# Tuning a minibinder against a lipocalin-like protein

The target is a lipocalin-like domain-containing protein from *Mucilaginibacter*, or possibly one domain of it. Its binding site spans β-strands and adjoining loops, mixing aliphatic and aromatic side chains with acidic ones.

Target sequence: MKKVYGFLFMAVILFAAGCKQDPLVVPAYLQNAKLIGKWYLKELVITQEDGTTSPPLTDFTDKDYFDFKTGNAATYSSTIYGSTYEGYYSANSQNTPNTLSFKSGSLLLRYDIYSLDPLGNLVLDETIVDTDSGFPATTYYRYTYNKTL

Starting binder, 74 residues: GRRFTLDDLRENYPIFYRILLWALPGDEDAARAIFDAQDDIVDVDAALRAIIRYFAERGSPAAGIFSHILRERR

Modelled complex:
């Protein structure tokens, strides 16, 4: 019973942590558990390519939210930008840590997760390169969500 | 016919209104002129297209912001 206890204990830890040789990366299922629930949009800040930054935009309502559910199901609601979308999300995949994507039919949203505090704010960064208007421009959007109205 | 005015944007789409005034350094008269220059602005999507055209003609990256908004609304 000597070294077998140590091996079994280490094996249990490795399985719980996702069996990686580099344990500096938090397993996705632990980080994604922090996303579960309904997050209301509180603030948008827009930054143009030259660094010009909008004032904080805060005229959002309880109809502006992400709701992340078990089974990777999610609802995205934006009464200002669109309507309500039912779809699926993927977050903190093995090769793309601190990212979040949402897909509903042809709608695809992609964000960097700037910060995630399950008792505070979820801050998502979006980078959009616009080529459709005939004037190529990169614009940066920072969305701050919170679980309180 | 009925028109969609800058006042309608302010009342019903305050986020778009705030972005527009920010992109036009807070010049409400210039924003109103965009709406008044065209008699076919009948809804918010027509307004967004007029705003996009205004900024694109002037080489402003703000055209990209409003193009993104219009795409998300589809």
């Amino acid at each position: 019973m000597k070294k077998v206890y140590g091996f079994l204990f280490m094996a249990v830890i490795l399985f719980a942590a996702g069996c990686k040789q580099d344990p500096l990366v938090v397993p996705a299922y632990l980080q994604n558990a922090k996303l579960i629930g309904k997050w209301y949009l509180k603030e948008l800040v827009i930054t143009q390519e030259d660094g010009t930054t909008s004032p904080p935009l805060t005229d959002f309502t309880d109809k502006d939210y992400f709701d992340f559910k078990t089974g990777n199901a999610a609802t995205y609601s934006s009464t200002i930008y669109g309507s309500t979308y039912e779809g699926y999300y993927s977050a903190n995949s093995q090769n793309t840590p601190n990212t979040l994507s949402f897909k509903s039919g042809s709608l695809l949203l992609r964000y960097d997760i700037y910060s995630l505090d399950p008792l505070g704010n979820l801050v998502l960064d979006e980078t959009i390169v616009d080529t459709d208007s005939g004037f190529p421009a990169t614009t940066y959007y920072r969305y701050t969500y919170n679980k309180t109205l | 016919g009925r028109r969609f005015t800058l006042d309608d944007l302010r009342e019903n789409y305050p986020i778009f209104y705030r972005i527009l005034l920010w992109a036009l350094p807070g010049d409400e008269d210039a924003a109103r002129a965009i709406f008044d220059a065209q008699d076919d602005i009948v809804d918010v999507d027509a307004a967004l297209r007029a705003i996009i055209r205004y900024f694109a003609e002037r080489g402003s990256p703000a055209a990209g912001i409003f193009s993104h908004i219009l795409r998300e609304r589809r």

Binder helix 2 lies against target Ile46, Leu57, Asp59 and Ile80, while helix 5 meets target Tyr81, Glu126, Ile128 and Thr139. Every structure and binding outcome described here is computed rather than measured. All mutations are in the binder, and each mutant is built from and compared with the best design so far, the incumbent.

## Ile52→Arg and Glu72→Ile

Ile52→Arg with Glu72→Ile gives a predicted gain. On helix 5, Glu72 sits near the like charge of target Glu126; isoleucine keeps the contact with target Tyr81 and probably relieves the repulsion. Position 52, on helix 4, has no stable target contact either way, though it may still contribute. Both mutations are carried forward.

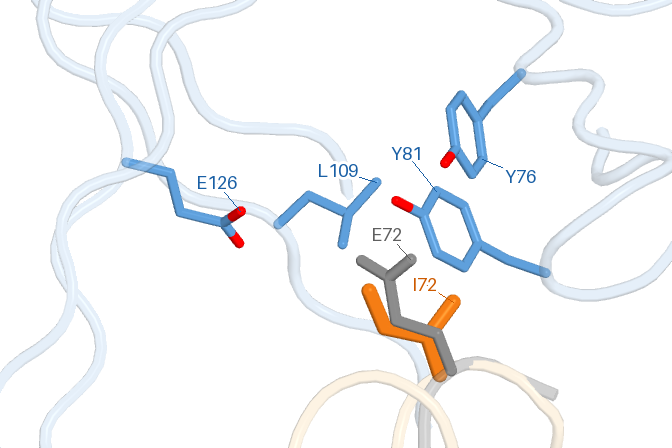
Glu72→Ile, with the old side chain in gray, the new one in orange, and target residues including Tyr81 and Glu126 in blue. In every panel, a dashed line is a polar contact in that particular model; some don't hold up in repeat predictions, and the text doesn't count them.

## Ile65→His and Arg73→Val

With Ile65→His and Arg73→Val, both on helix 5, predicted affinity is far lower. The mutant cannot be placed reliably on the target. In the incumbent, Ile65 rests on target Thr139, while Arg73 touches target Tyr81 and hydrogen-bonds to the backbone of target Ile80. Disrupting either position could be responsible.

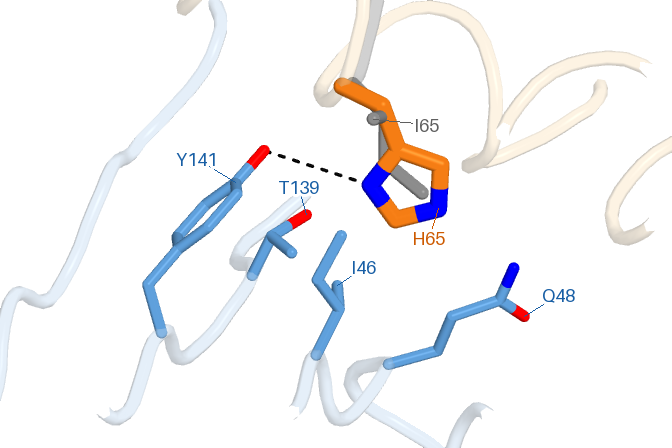
Ile65→His beside target Ile46, Gln48, Thr139 and Tyr141.

## Pro14→Gly and Arg73→Ser

The mutant carrying Pro14→Gly and Arg73→Ser underperforms in silico. On helix 2, glycine only grazes target Asp59, which proline lies against. Serine still touches target Tyr81 but lacks arginine's hydrogen bond to the target Ile80 backbone, probably because it is too short.

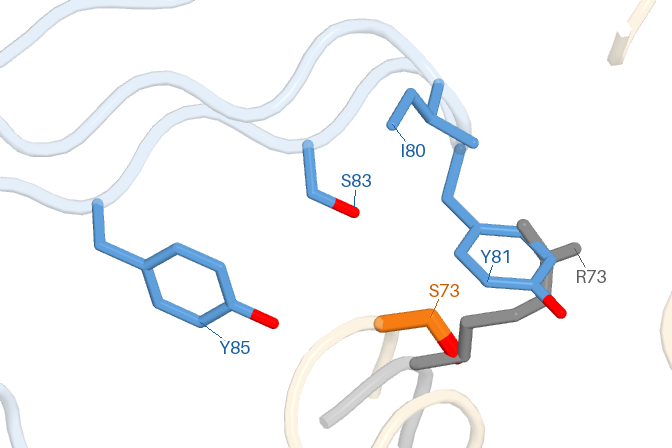
Arg73→Ser near target Ile80, Tyr81 and Tyr85.

## Phe16→Asn and His68→Arg

Together, Phe16→Asn and His68→Arg raise predicted affinity. On helix 2, Asn16 preserves the contact with target Ile80 and adds a hydrogen bond to its backbone. On helix 5, Arg68 replaces histidine's hydrogen bond to target Glu126 with a salt bridge and hydrogen-bonds to target Tyr81, keeping contact with target Ile128 but leaving Tyr141. Either polar match may explain the gain, and this mutant becomes the incumbent.

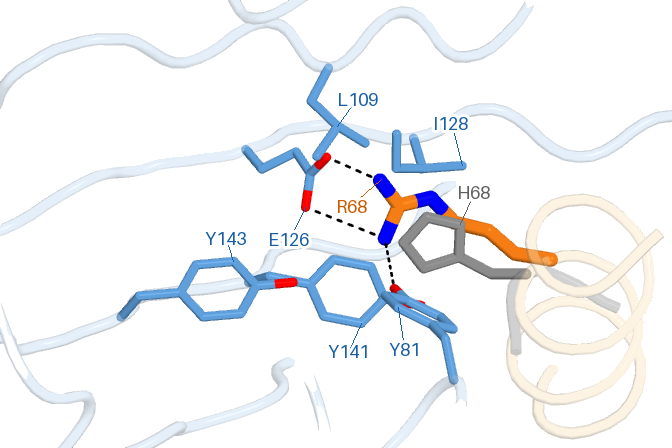
His68→Arg among target Tyr81, Glu126, Ile128 and Tyr141.

## Trp22→Leu and Gly59→Phe

Trp22→Leu and Gly59→Phe bring a large predicted loss. No dependable binding mode emerges. The incumbent's Trp22, on helix 2, covers target Ile46, Gln48 and the loop from Thr52 to Pro55, a surface probably too broad for leucine. Phenylalanine may also strain the binder loop where Gly59 skims target Phe135.

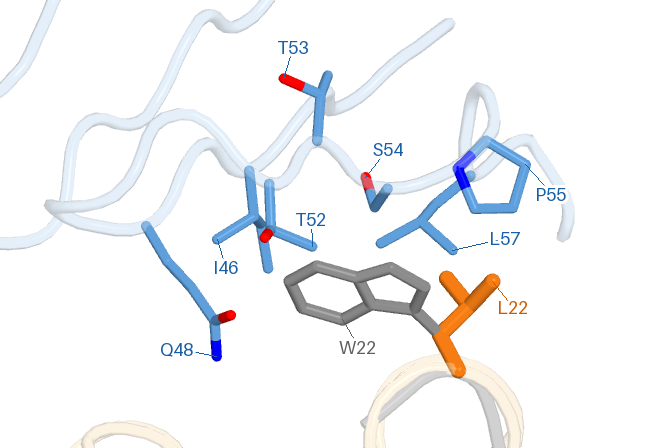
Trp22→Leu laid onto the incumbent's pose, with target Ile46, Gln48 and Thr52 to Pro55.

## Ile69→Phe and Ile72→Ala

Combining Ile69→Phe and Ile72→Ala on helix 5 lowers predicted affinity sharply. Ile69 contacts target Ile80 and Tyr81, whereas phenylalanine keeps only Ile80. Ala72 retains target Tyr81 and gains a backbone hydrogen bond to target Tyr85, but loses target Leu107. The isoleucine pair appears to fit this nonpolar patch better.

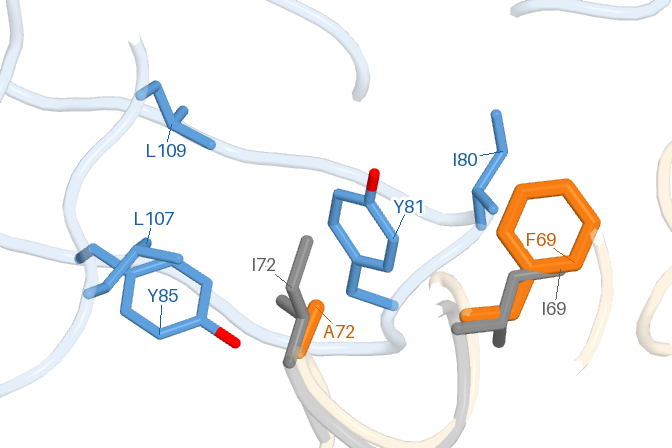
Ile69→Phe and Ile72→Ala with target Ile80, Tyr81, Tyr85 and Leu107.

## Asn16→Arg and Ile65→Tyr

The Asn16→Arg, Ile65→Tyr mutant underperforms badly in silico. Its position on the target is uncertain, so any explanation is tentative. Both replacements are larger and may disturb the fit of Asn16 against target Ile80 or of Ile65 against target Thr139.

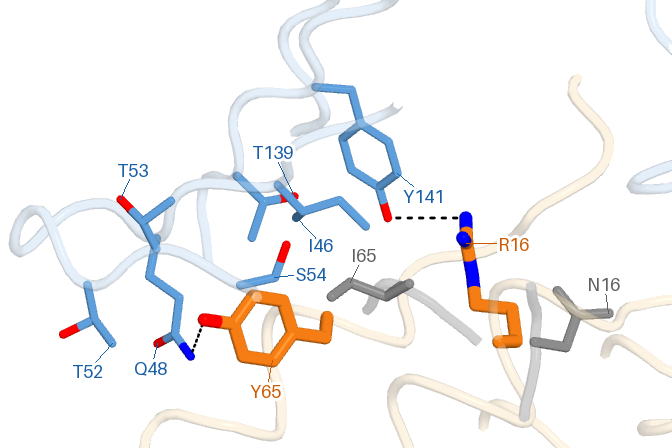
Ile65→Tyr and Asn16→Arg, with target residues including Ile46, Gln48 and Thr139.

## Pro61→Ser and Ile69→Ser

Pro61→Ser plus Ile69→Ser produces a large predicted loss. On helix 5, Ser61 gives up proline's contact with target Phe135, and Ser69 only brushes target Ile80 and Tyr81. New contacts elsewhere, including a hydrogen bond from Arg68 to target Tyr143, apparently cannot replace the lost nonpolar packing.

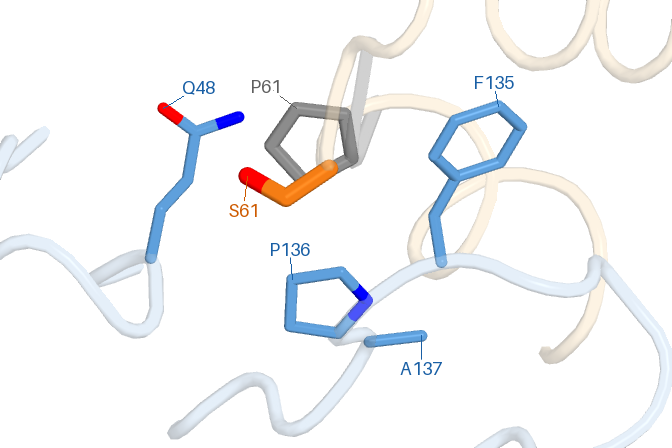
Pro61→Ser near target Gln48, Phe135 and Ala137.

## Ile19→Tyr and Ile65→Asn

After Ile19→Tyr and Ile65→Asn, predicted affinity is much lower. No reliable complex is obtained. Ile19, on helix 2, normally nestles against target Ile46 and Leu57, where tyrosine may be too bulky. Asparagine may also be too polar to replace Ile65 against target Thr139.

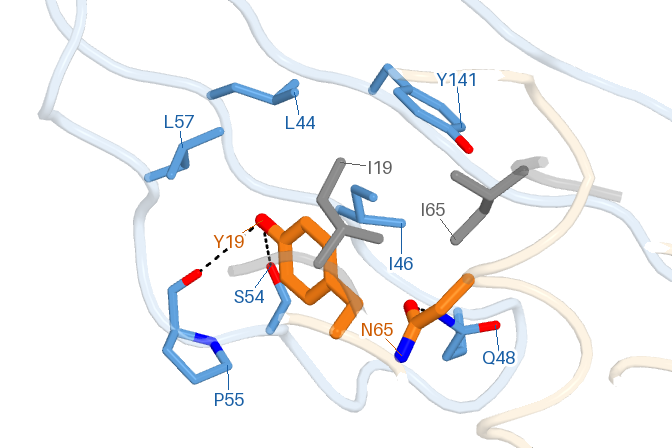
Ile19→Tyr and Ile65→Asn with target Ile46, Leu57 and Tyr141.

## Pro14→Ile and Arg71→Glu

Pro14→Ile and Arg71→Glu cause a steep predicted loss. The binder sits differently, and position 14 loses target Asp59. On helix 5, Arg71 forms salt bridges with target Asp130 and Asp132, whereas glutamate lies against target Ile128. Reversing the charge beside these aspartates plausibly turns attraction into repulsion.

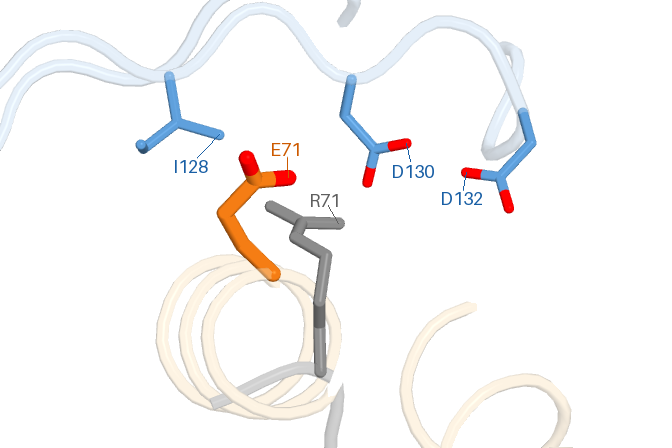
Arg71→Glu beside target Ile128, Asp130 and Asp132.

## Trp22→Ala and Ile72→Ala

With Trp22→Ala and Ile72→Ala, the binder greatly underperforms in silico. Its placement is unresolved. A methyl group is unlikely to replace either tryptophan's broad contact around target Ile46 and Pro55 or isoleucine's reach to target Leu107.

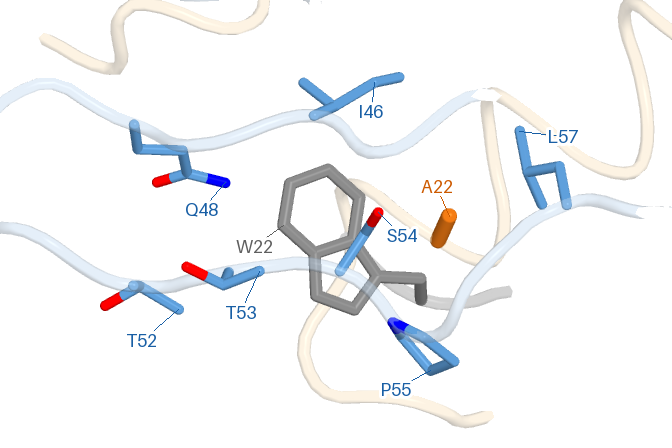
Trp22→Ala with target Ile46, Gln48 and Thr52 to Pro55.

## Asn16→Lys and Ala56→Arg

Asn16→Lys paired with Ala56→Arg leaves predicted affinity far lower. Lys16 hydrogen-bonds to the backbone of target Thr79 and Ile80, and Arg56, on helix 4, gains a salt bridge to target Asp132. However, position 16 no longer rests against target Ile80, Pro61 leaves target Phe135, and Arg68 loses its bond to target Tyr81. These mixed changes do not readily explain so large a loss.

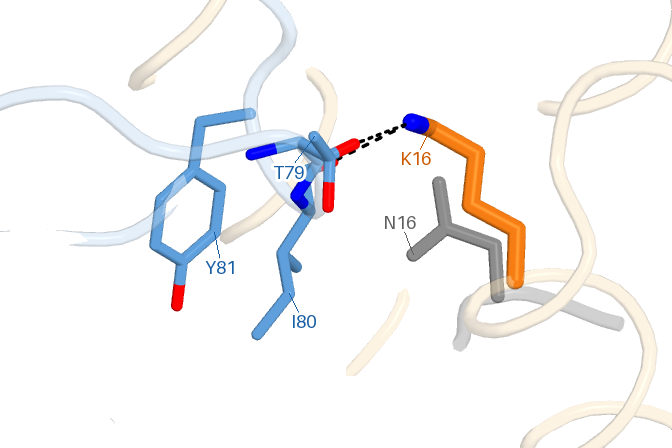
Asn16→Lys beside target Thr79, Ile80 and Tyr81.

## Ile15→Val and Gly59→Ala

Ile15→Val and Gly59→Ala leave predicted affinity essentially unchanged. On helix 2, valine preserves isoleucine's contacts with target Leu57, Asp59, Phe60 and Ile80, suggesting that a smaller branched side chain suffices. Binder Ala59, like glycine, makes only glancing contact. The incumbent stays.

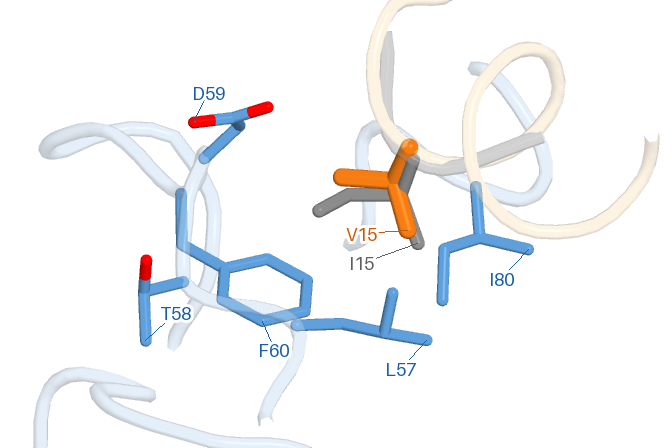
Ile15→Val among target Leu57, Asp59, Phe60 and Ile80.

## Asn16→Asp and Gly59→Ser

For Asn16→Asp with Gly59→Ser, the predicted loss is large. Aspartate resembles asparagine in shape but lacks its side-chain hydrogen-bond donor, and the bond to the target Ile80 backbone disappears. Binder Ser59 still only skims target Phe135, so position 16 is the likelier cause, although an effect on the binder loop remains possible.

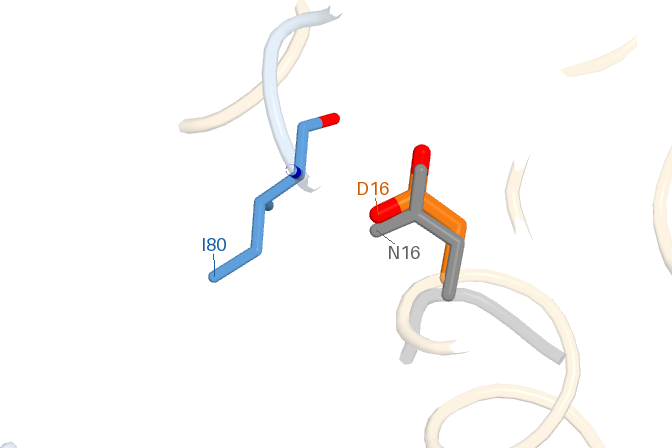
Asn16→Asp next to target Ile80.

## Ile65→Leu and Arg73→Val

The Ile65→Leu, Arg73→Val mutant underperforms by a wide margin in silico. Leucine, branched differently from isoleucine, only grazes target Thr139 and its neighbors. Val73 loses both the packing and the backbone hydrogen bond that Arg73 now makes with target Tyr81. Both changes may loosen helix 5.

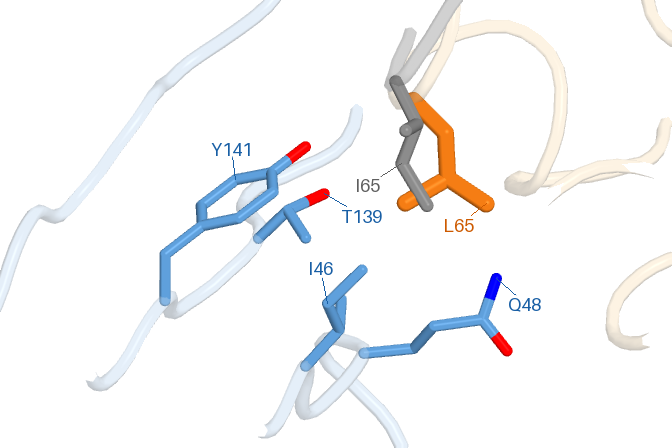
Ile65→Leu near target Ile46, Gln48, Thr139 and Tyr141.

## Ile15→Val and Ile72→Val

Ile15→Val with Ile72→Val roughly matches the incumbent in silico. Val15 again keeps its partners, and Val72 still reaches target Tyr81 and Leu107. Both sites seem to tolerate losing a carbon while remaining branched and nonpolar. Neither mutation is carried forward.

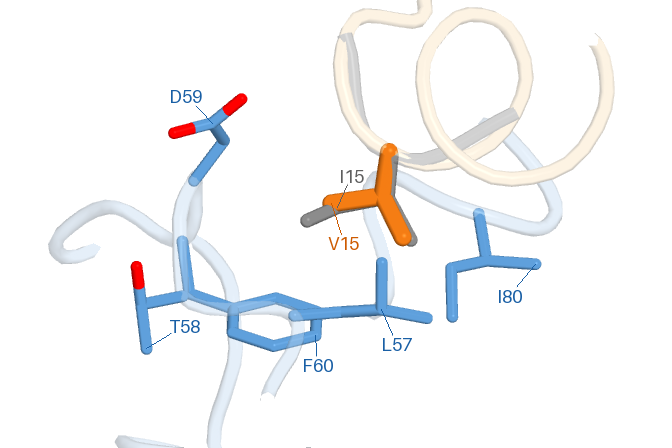
Ile15→Val with target Leu57, Phe60 and Ile80.

## Ala56→Ser and Arg68→Gln

Ala56→Ser and Arg68→Gln make little difference to predicted affinity. Gln68 stays against target Ile128 but loses the salt bridge to target Glu126 and the hydrogen bond to target Tyr81. Ser56 gains a hydrogen bond to the target Ser133 backbone. Either this compensates, or arginine's polar contacts matter less than they appear to. The incumbent is retained.

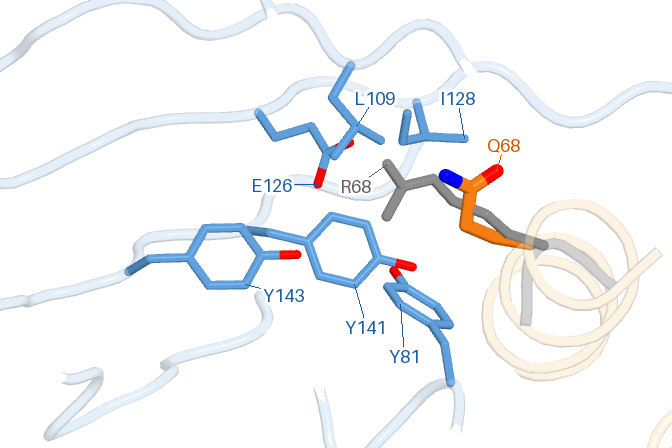
Arg68→Gln among target Tyr81, Glu126 and Ile128.

## Trp22→Arg and Ala63→Arg

Introducing Trp22→Arg and Ala63→Arg gives a large predicted loss. The mutant finds no convincing orientation. Flexible, charged arginine is probably a poor substitute for tryptophan's flat ring against target Ile46 and Pro55. Arg63 also adds bulk on helix 5, where alanine just reaches target Ser133.

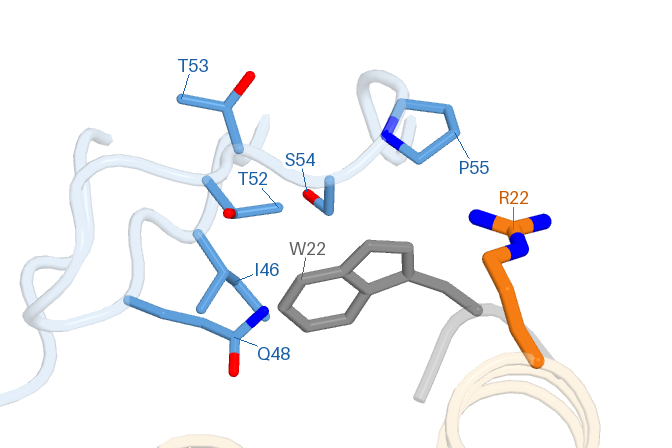
Trp22→Arg with target Ile46, Gln48 and Thr52 to Pro55.

## Pro61→Ser and Arg73→Glu

With Pro61→Ser and Arg73→Glu, predicted affinity falls steeply. Ser61 trades contact with target Phe135 for a hydrogen bond to target Gln48. Glu73 gains a backbone hydrogen bond to target Tyr85 but abandons target Tyr81. The new bonds seem not to repay the lost packing, and extra negative charge may suit this acidic site poorly.

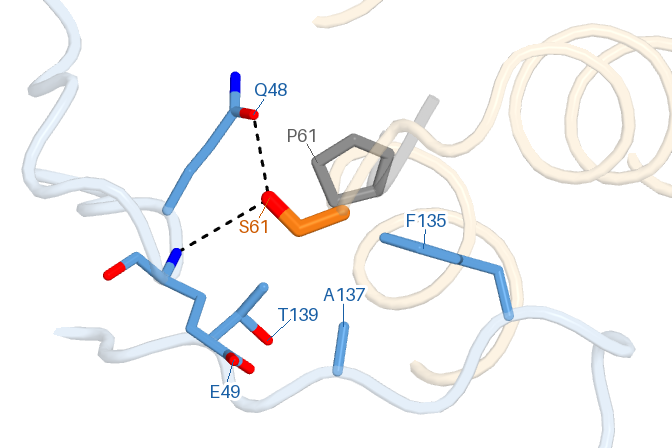
Pro61→Ser beside target Gln48, Phe135 and Thr139.

## The design with Phe16→Asn, Ile52→Arg, His68→Arg and Glu72→Ile

The best design overall carries these four mutations. It far outperforms the starting binder in silico, and its interface is predicted with confidence.

Final sequence: GRRFTLDDLRENYPINYRILLWALPGDEDAARAIFDAQDDIVDVDAALRAIRRYFAERGSPAAGIFSRILRIRR

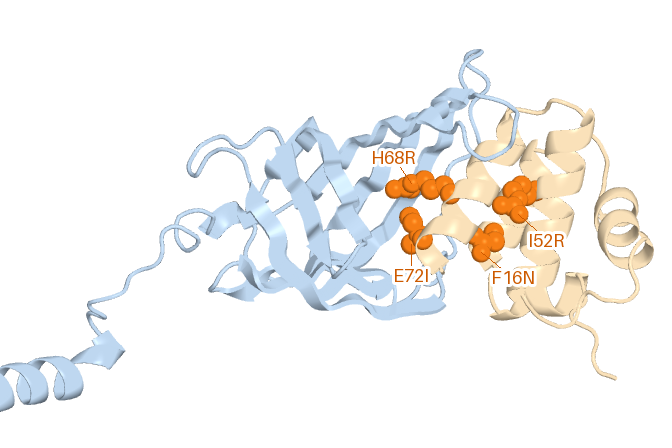
The whole final complex, with the target in pale blue, the binder in pale orange, and side chains that differ from the start as orange spheres.

Because every mutant changes two residues, the target's preferences at single positions remain inferences. On binder helix 2, the predictions favor tryptophan at 22, isoleucine at 19 against target Ile46 and Leu57, isoleucine or valine at 15, and proline at 14. At 16 they favor asparagine, a compact, neutral residue that both touches target Ile80 and bonds to its backbone.

On helix 5, they favor Pro61 against target Phe135, isoleucine at 65 and 69, and isoleucine or valine at 72 against target Tyr81 and Leu107. Arginine suits position 71 beside target Asp130 and Asp132, and position 73 against target Tyr81. Position 68 accepts arginine or, at least alongside binder Ser56, glutamine.

The predictions disfavor acidic residues at binder positions 16 and 71 to 73, replacement of Trp22, reshaping of the isoleucines at 19, 65 and 69, and new polar contacts made at the expense of close nonpolar packing.